Scientist: The target is a YqcC-like domain-containing protein: MEKVEYQIADLLLAIETEMRRLALWGEQPPEPERLESLVPFCHDTLEFHQWLQWVFLPQMKRLLENGQTLPTECDIYPLAEYSFNQQPTDAAQLLTLILNFDRLISRNN

The starting minibinder is: QSYEEEADEFMENHPEVVEEIREEYRERNGGEDVSDEDLRRALAKVYRRVGPFFPPEAHFMKAALILALHYLDQMR

Backbone model:
Amino acid sequence: MEKVEYQIADLLLAIETEMRRLALWGEQPPEPERLESLVPFCHDTLEFHQWLQWVFLPQMKRLLENGQTLPTECDIYPLAEYSFNQQPTDAAQLLTLILNFDRLISRNN
Amino acid sequence: QSYEEEADEFMENHPEVVEEIREEYRERNGGEDVSDEDLRRALAKVYRRVGPFFPPEAHFMKAALILALHYLDQMR
């Protein structure tokens, strides 16, 4: 495993750890229709933190575990900022971890 | 398929999302419409930077609204 892949894995774990600390980590998966919503802007789409937990983190973990080519660009920070600025939760540390992830993926990869 | 082609397909296939982007852009910019070229460039950037992370594509449309407006704001 390349050094950058170890750094990515550490960030994914840190993101999960911080989500658990913030009580943003759910124990039951969302209903399948929420994961596959076909209606734009509707209420049945996932919240950003649910998307992180149930879509983003599993996908990244699979890429690392299978030794698959990683994306060379990532910019999910603006989505995270938009989502968490609408909530009372103090997500500053989580936002920092997400920014670090964007930057790590987007460096010369 | 290039990211520009993906953006063109998005604009053709999701006119309701495109119109929401245009309405919000107008609100933020004194009624000025976004050009098709700038919208295509912003959407192509969305596909390039976050497209690999959004299966299934339904969540991509919500992300595209947020991110396209974010990138259009940077172009100003």

Colleague: All structures and binding effects here are computed predictions, not measurements.

Scientist: The first round mutates the binder with H59F, A63W and H70Y. H59 touches target L35, T45 and L46 and hydrogen-bonds to R34's backbone, while A63 meets target L79 and H70 meets target P78. Is this a downgrade?

Colleague: Yes, a predicted downgrade, so the start remains the running best. The new rings reach target L46, W51, F48, L79 and P78, but the hydrogen bond disappears, which may outweigh the added packing.

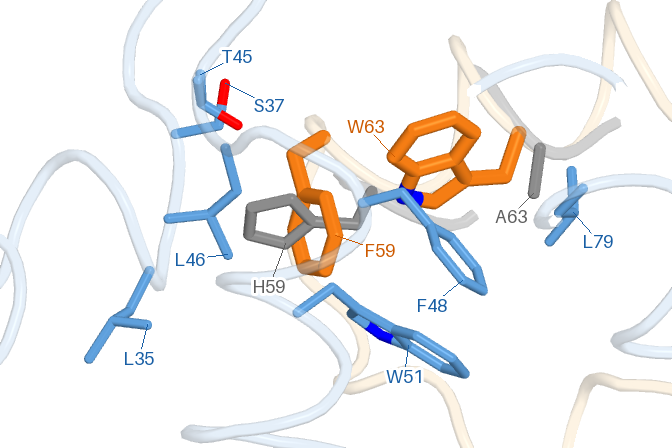
H59F and A63W near target L35, L46, W51 and L79, with old side chains gray, new ones orange and target residues blue. Each close-up shows one of several predicted models, with close polar atoms joined by dashes; the discussion ignores those that don't recur across predictions.

Scientist: Next come H14F and F53Y. H14 has no lasting contact; F53 sits among target W51, F56, M60, P71 and C74. True or false: this outperforms the running best.

Colleague: True, it is predicted to, and both mutations carry forward. Tyrosine keeps that hydrophobic packing and hydrogen-bonds to target E73's backbone. That plausibly helps, though F14, still off the interface, could contribute indirectly.

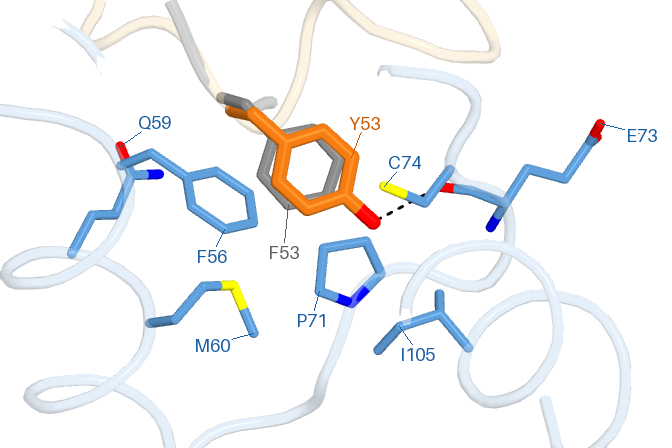
F53Y among target F56, M60, P71, E73 and C74.

Scientist: Now P52I, Y53W and I66R. P52's backbone hydrogen-bonds to target Q59, Y53 fills that pocket, and I66 rests against target L79 and Y82. Would dropping this variant mean missing a better binder?

Colleague: No, drop it; predicted binding declines sharply. I52 only grazes the target, W53 lacks tyrosine's hydrogen bond, and R66 leaves target L79. Binder R49 also loses its backbone bond to target D75. Extra bulk and charge may suit these hydrophobic sites poorly.

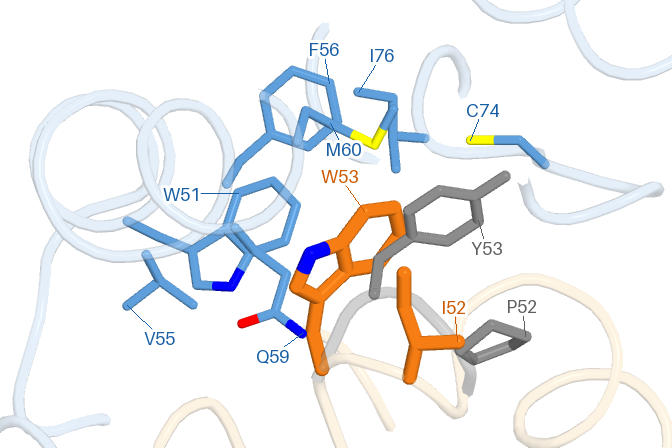
Y53W and P52I near target W51, F56, Q59 and M60.

Scientist: Take F54L and E57N. F54, in a binder loop, leans on target W51, and E57 brushes target E36. Weaker than the running best, or stronger?

Colleague: Weaker, the predictions say. L54 still meets target W51, and N57 hydrogen-bonds to target L35's backbone. The contacts don't explain the decline, though leucine may cover tryptophan less well than a ring does.

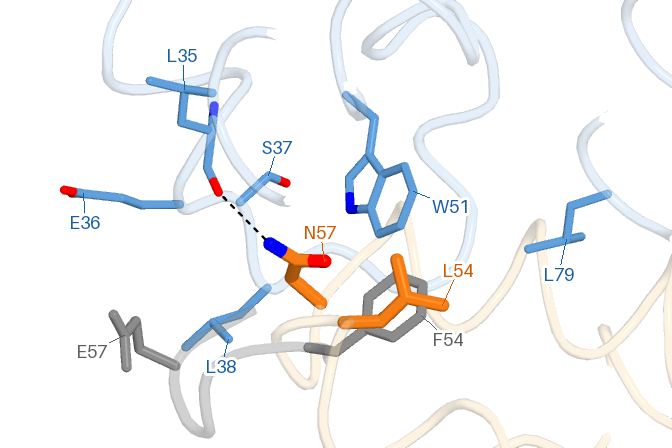
E57N and F54L near target L35, E36 and W51, with the old binder laid onto the new pose.

Scientist: Consider R49K, M61A and L67Q. R49 forms salt bridges with target E73 and D75, M61 skims target F41 and D44, and L67 covers target P78 and L79. Does the set favour binding or disfavour it?

Colleague: Neither, by prediction, so the running best stays. K49 loses the D75 salt bridge, A61 contacts target F41, and Q67 hydrogen-bonds to the target backbone at D75 and L79. Gains and losses may cancel.

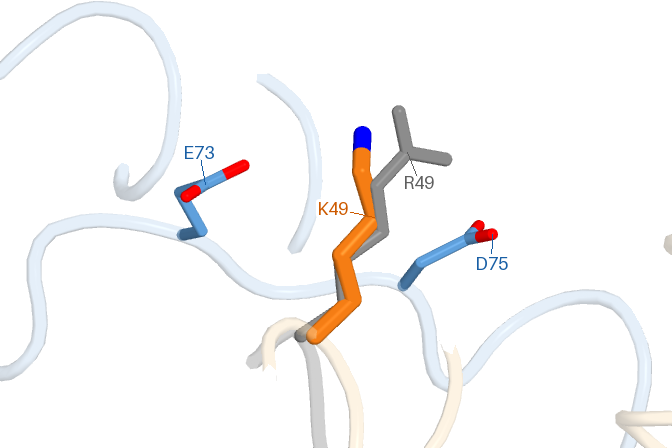
R49K beside target E73 and D75.

Scientist: What about Y53T, H59Q and Y71H? Y53 occupies the pocket, H59 now grazes target S37 and D44, and Y71 hydrogen-bonds to target D75. Should we consider this a downgrade?

Colleague: Yes, a large predicted one. No reliable bound arrangement emerges, so the new contacts are unknown. Threonine is probably too small for the pocket, but the other mutations may share the blame.

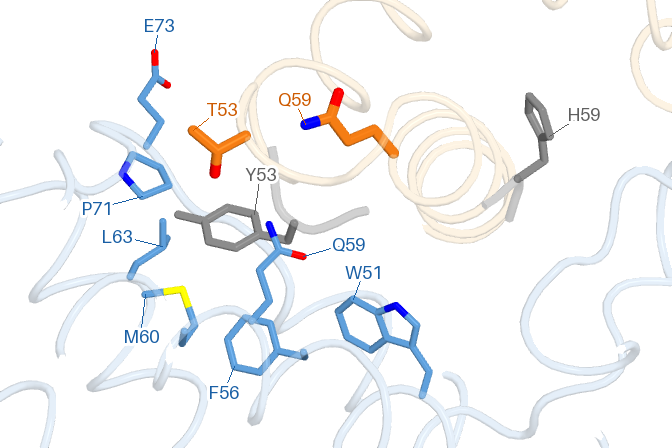
Y53T and H59Q laid onto the earlier pose, with target W51, F56, M60 and E73.

Scientist: With V50T, H59E and A63F, we replace a valine brushing target D75 and I76, that same histidine, and the alanine against target L79. True or false: this beats the running best.

Colleague: False, it is expected to underperform badly. F63 reaches target F48, W51 and L79, but T50 disengages, E59 makes only glancing contact, and binder R49 loses its backbone bond. The larger ring might wedge the partners apart.

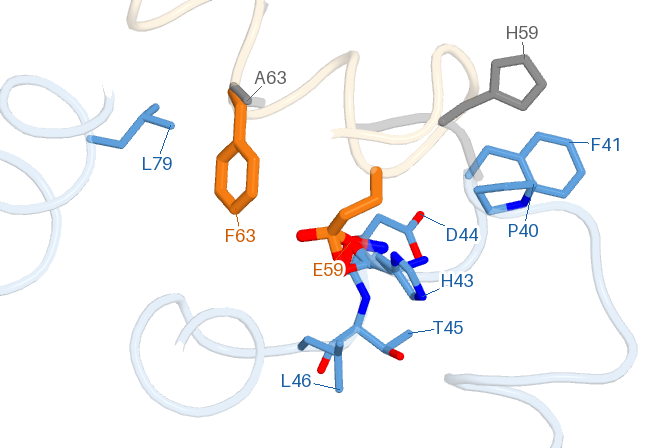
H59E and A63F near target T45, L46 and L79, with the old binder laid onto the new pose.

Scientist: This round has E20A, R48M and L67A. E20 skims target F41, R48 pairs with target E73, and L67 covers target P78 and L79. If I skip it, do I miss a better binder?

Colleague: No, modelled binding falls steeply, and the binder cannot be placed with confidence. Methionine cannot form the salt bridge and alanine offers less hydrophobic surface; either could matter.

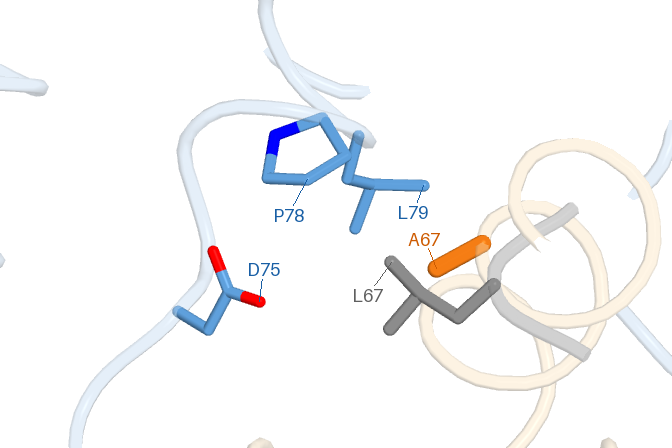
L67A beside target D75, P78 and L79.

Scientist: R48Q and Y53E change that same partner of target E73 and the pocket tyrosine. Would binding be weaker or stronger?

Colleague: Far weaker in the prediction, with no dependable pose. Burying glutamate's charge in a hydrophobic pocket is probably costly, and glutamine gives up the salt bridge too.

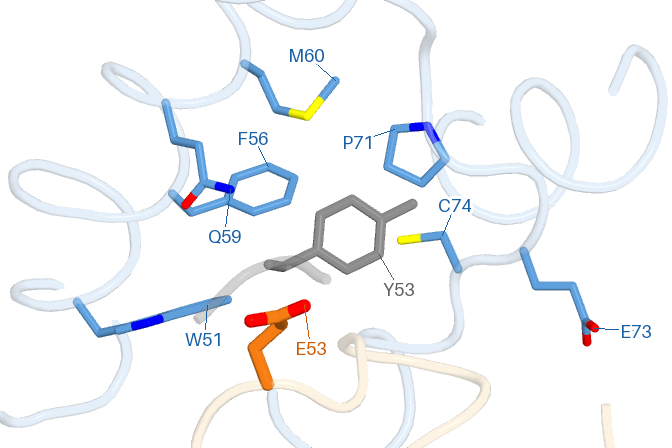
Y53E laid onto the earlier pose, among target W51, F56, M60 and C74.

Scientist: Then E16S and L67F. E16 lightly touches target P40, and L67 lies on target P78 and L79. Do they favour binding or disfavour it?

Colleague: They strongly disfavour it, as modelled. S16 grazes target F41, and F67 adds target D75 and I76, but binder A63 comes off target L79. The ring may prop the binder's fourth helix away despite touching more.

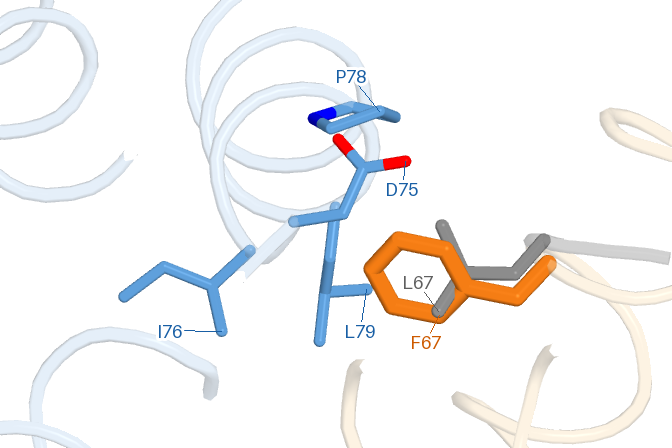
L67F against target D75, I76, P78 and L79.

Scientist: Next are P52Y, F54E and F60N. P52 meets target Q59 and P71, F54 meets target W51, and F60 has no persistent contact. Is that a step down from the running best?

Colleague: Yes, a long step down in predicted binding, with no trustworthy placement. Losing proline's rigidity, putting charge beside target W51 or disturbing the binder's own fold could each contribute.

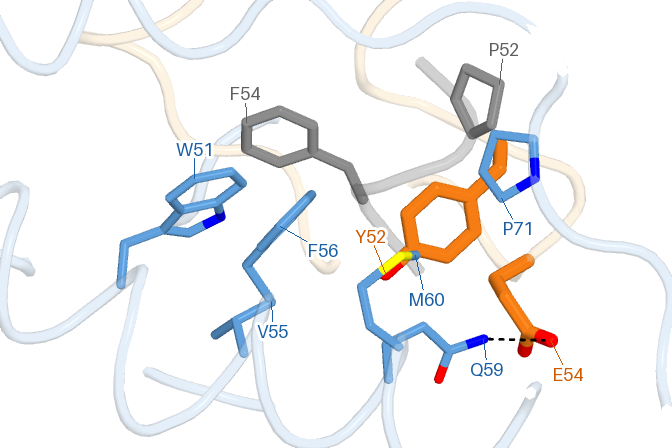
P52Y and F54E near target W51, Q59 and P71.

Scientist: I66M and L67W alter neighbours on the fourth helix, which together cover target P78, L79 and Y82. True or false: the variant outperforms the running best.

Colleague: False, it is predicted to fall far short. M66 keeps isoleucine's partners, while W67 trades target P78 for I76 and a bond to D75's backbone. Binder A63 loses its packing and P52 its hydrogen bond, again suggesting crowding.

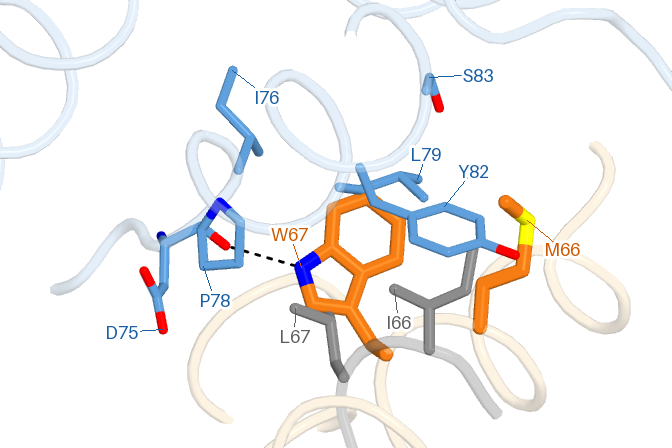
L67W and I66M near target D75, I76, L79 and Y82.

Scientist: Now R49K, K62R and L67M. R49 pairs with target E73 and D75, K62 has no stable partner, and L67 covers target P78 and L79. Would dropping these mean missing a better binder?

Colleague: Yes, keep them; predicted binding improves, making this the running best. R62 forms a salt bridge with target D44, M67 preserves the packing, and K49 keeps the backbone bond to target D75 without either salt bridge. Arginine's reach and methionine's flexibility may help, but neither is isolated.

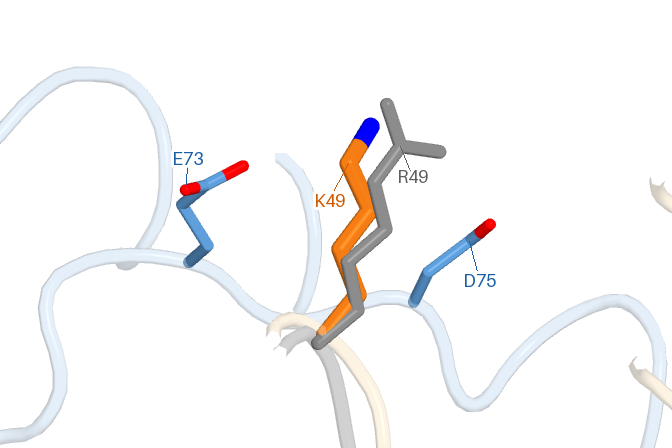
R49K next to target E73 and D75.

Scientist: Take L65F, I66M and M67L. L65 currently makes no steady contact, while I66 and M67 span target P78, L79 and Y82. Weaker or stronger?

Colleague: Weaker, as computed. F65 gains target F41 and the other two keep their partners, but binder H59 loses a hydrogen bond to target T45, and binder R62 and Y71 lose packing. The helix may sit less snugly.

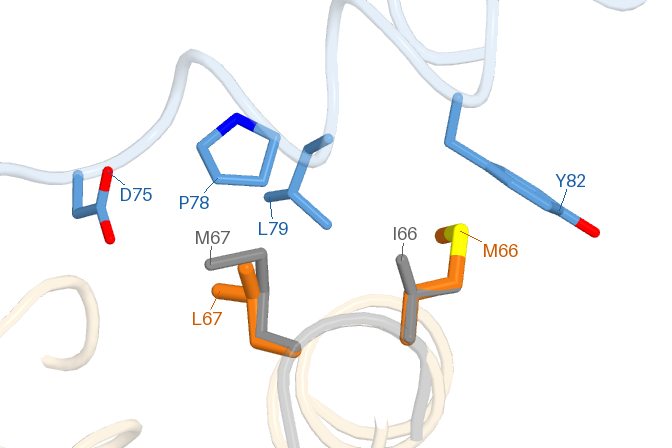
M67L and I66M beside target P78, L79 and Y82.

Scientist: Consider P52R, F54V and Y71K. P52 bonds to target Q59, F54 touches target W51 and L79, and Y71 bonds to target D75. Favourable for binding, or unfavourable?

Colleague: Very unfavourable in the prediction, which settles on no convincing complex. Removing two rings and a proline may cost both packing and local shape.

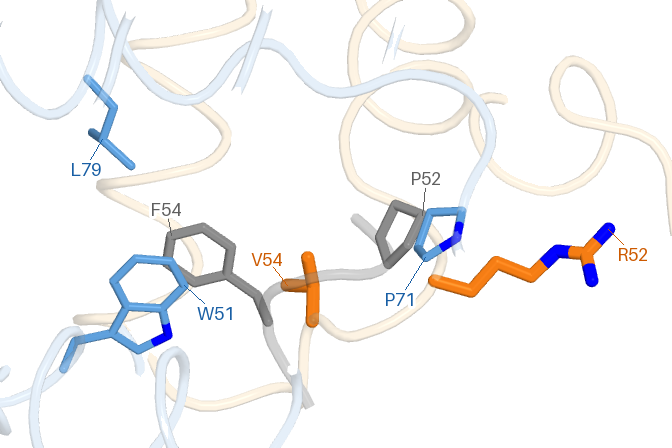
F54V and P52R laid onto the earlier pose, near target W51, P71 and L79.

Scientist: M67W and Y71N replace the methionine on target P78 and L79 and the tyrosine on target D75. Should that count as a downgrade?

Colleague: Yes, a severe predicted downgrade, with the pose uncertain. Tryptophan may again be too bulky, and asparagine may be too short to reach target D75.

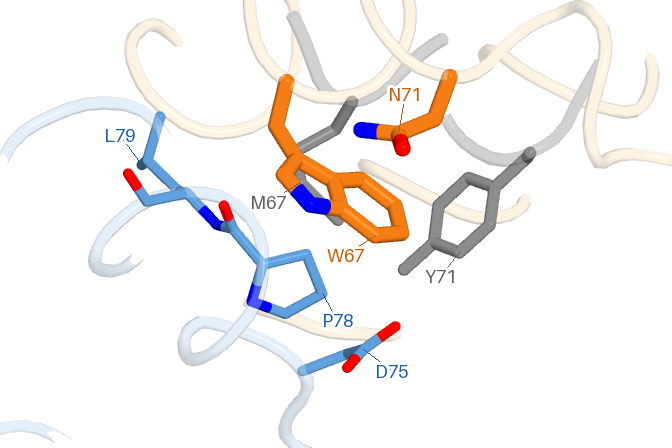
M67W and Y71N laid onto the earlier pose, by target D75, P78 and L79.

Scientist: This round brings E12R, P56Q and A58G. E12 has no lasting contact, P56 rests on target L35, and A58 brushes target S37, V39 and T45. True or false: this beats the running best.

Colleague: True, it is expected to bind better, and all three carry forward. Q56 lies against target E36, G58's backbone hydrogen-bonds to target S37, and R12 stays unengaged. Added flexibility may let this stretch settle against the target, although some contacts lapse, including binder R62's packing with target D44.

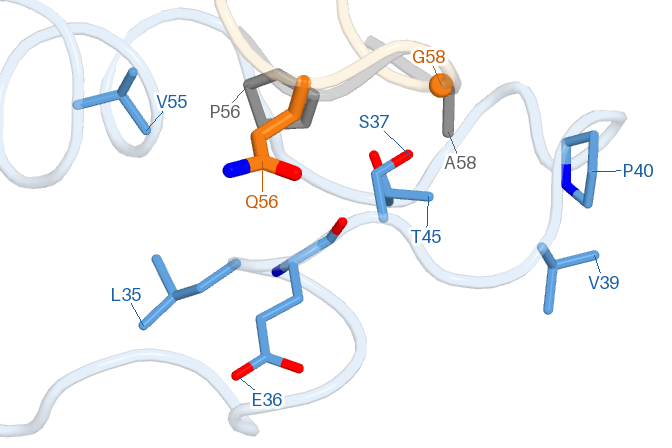
A58G and P56Q near target L35, E36 and S37.

Scientist: Then Y53M and F54L. Y53's pocket now includes target I76 and F101, and F54 touches target W51 and L79. Would leaving this out cost me a better binder?

Colleague: No, leave it out; predicted binding drops greatly. The pose shifts, M53 loses target M60, F101 and the bond to E73, and L54 holds no steady contact. The aromatic pair probably anchors the interface.

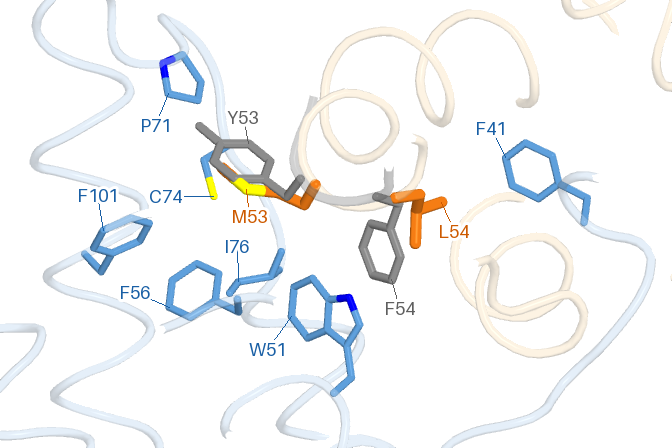
Y53M and F54L with target W51, F56, I76 and F101.

Scientist: Which design is best overall?

Colleague: The one carrying E12R, H14F, R49K, F53Y, P56Q, A58G, K62R and L67M. It has a confidently modelled interface and is predicted to bind far better than the start: QSYEEEADEFMRNFPEVVEEIREEYRERNGGEDVSDEDLRRALAKVYRKVGPYFPQEGHFMRAALIMALHYLDQMR

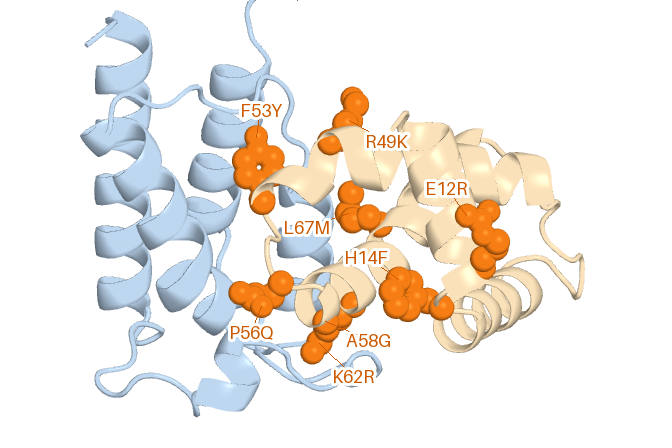
The final complex, with the target pale blue, the binder pale orange and side chains that differ from the start as orange spheres.

Scientist: So what does this target want from a binder?

Colleague: The predictions favour tyrosine at binder position 53, filling the pocket around target W51, F56 and M60 while hydrogen-bonding to E73's backbone. Beside it, they favour binder P52 against target Q59 and binder F54 against target W51 and L79.

Target P78, L79 and Y82 seem to suit medium-sized hydrophobic side chains, such as binder I66 and M67, with a small residue at 63. The target's acidic E73 and D75 take a salt bridge from binder R48, a backbone bond from K49 and a hydrogen bond from Y71. Elsewhere, binder G58 and H59 hydrogen-bond around target R34 and S37, and the binder's second helix covers target F41.

Because the mutations come in groups, these individual preferences are inferences. With that caution, the predictions argue against large rings at binder 63 or 67, replacing the aromatics at 53 and 54, and putting charge on the hydrophobic patches.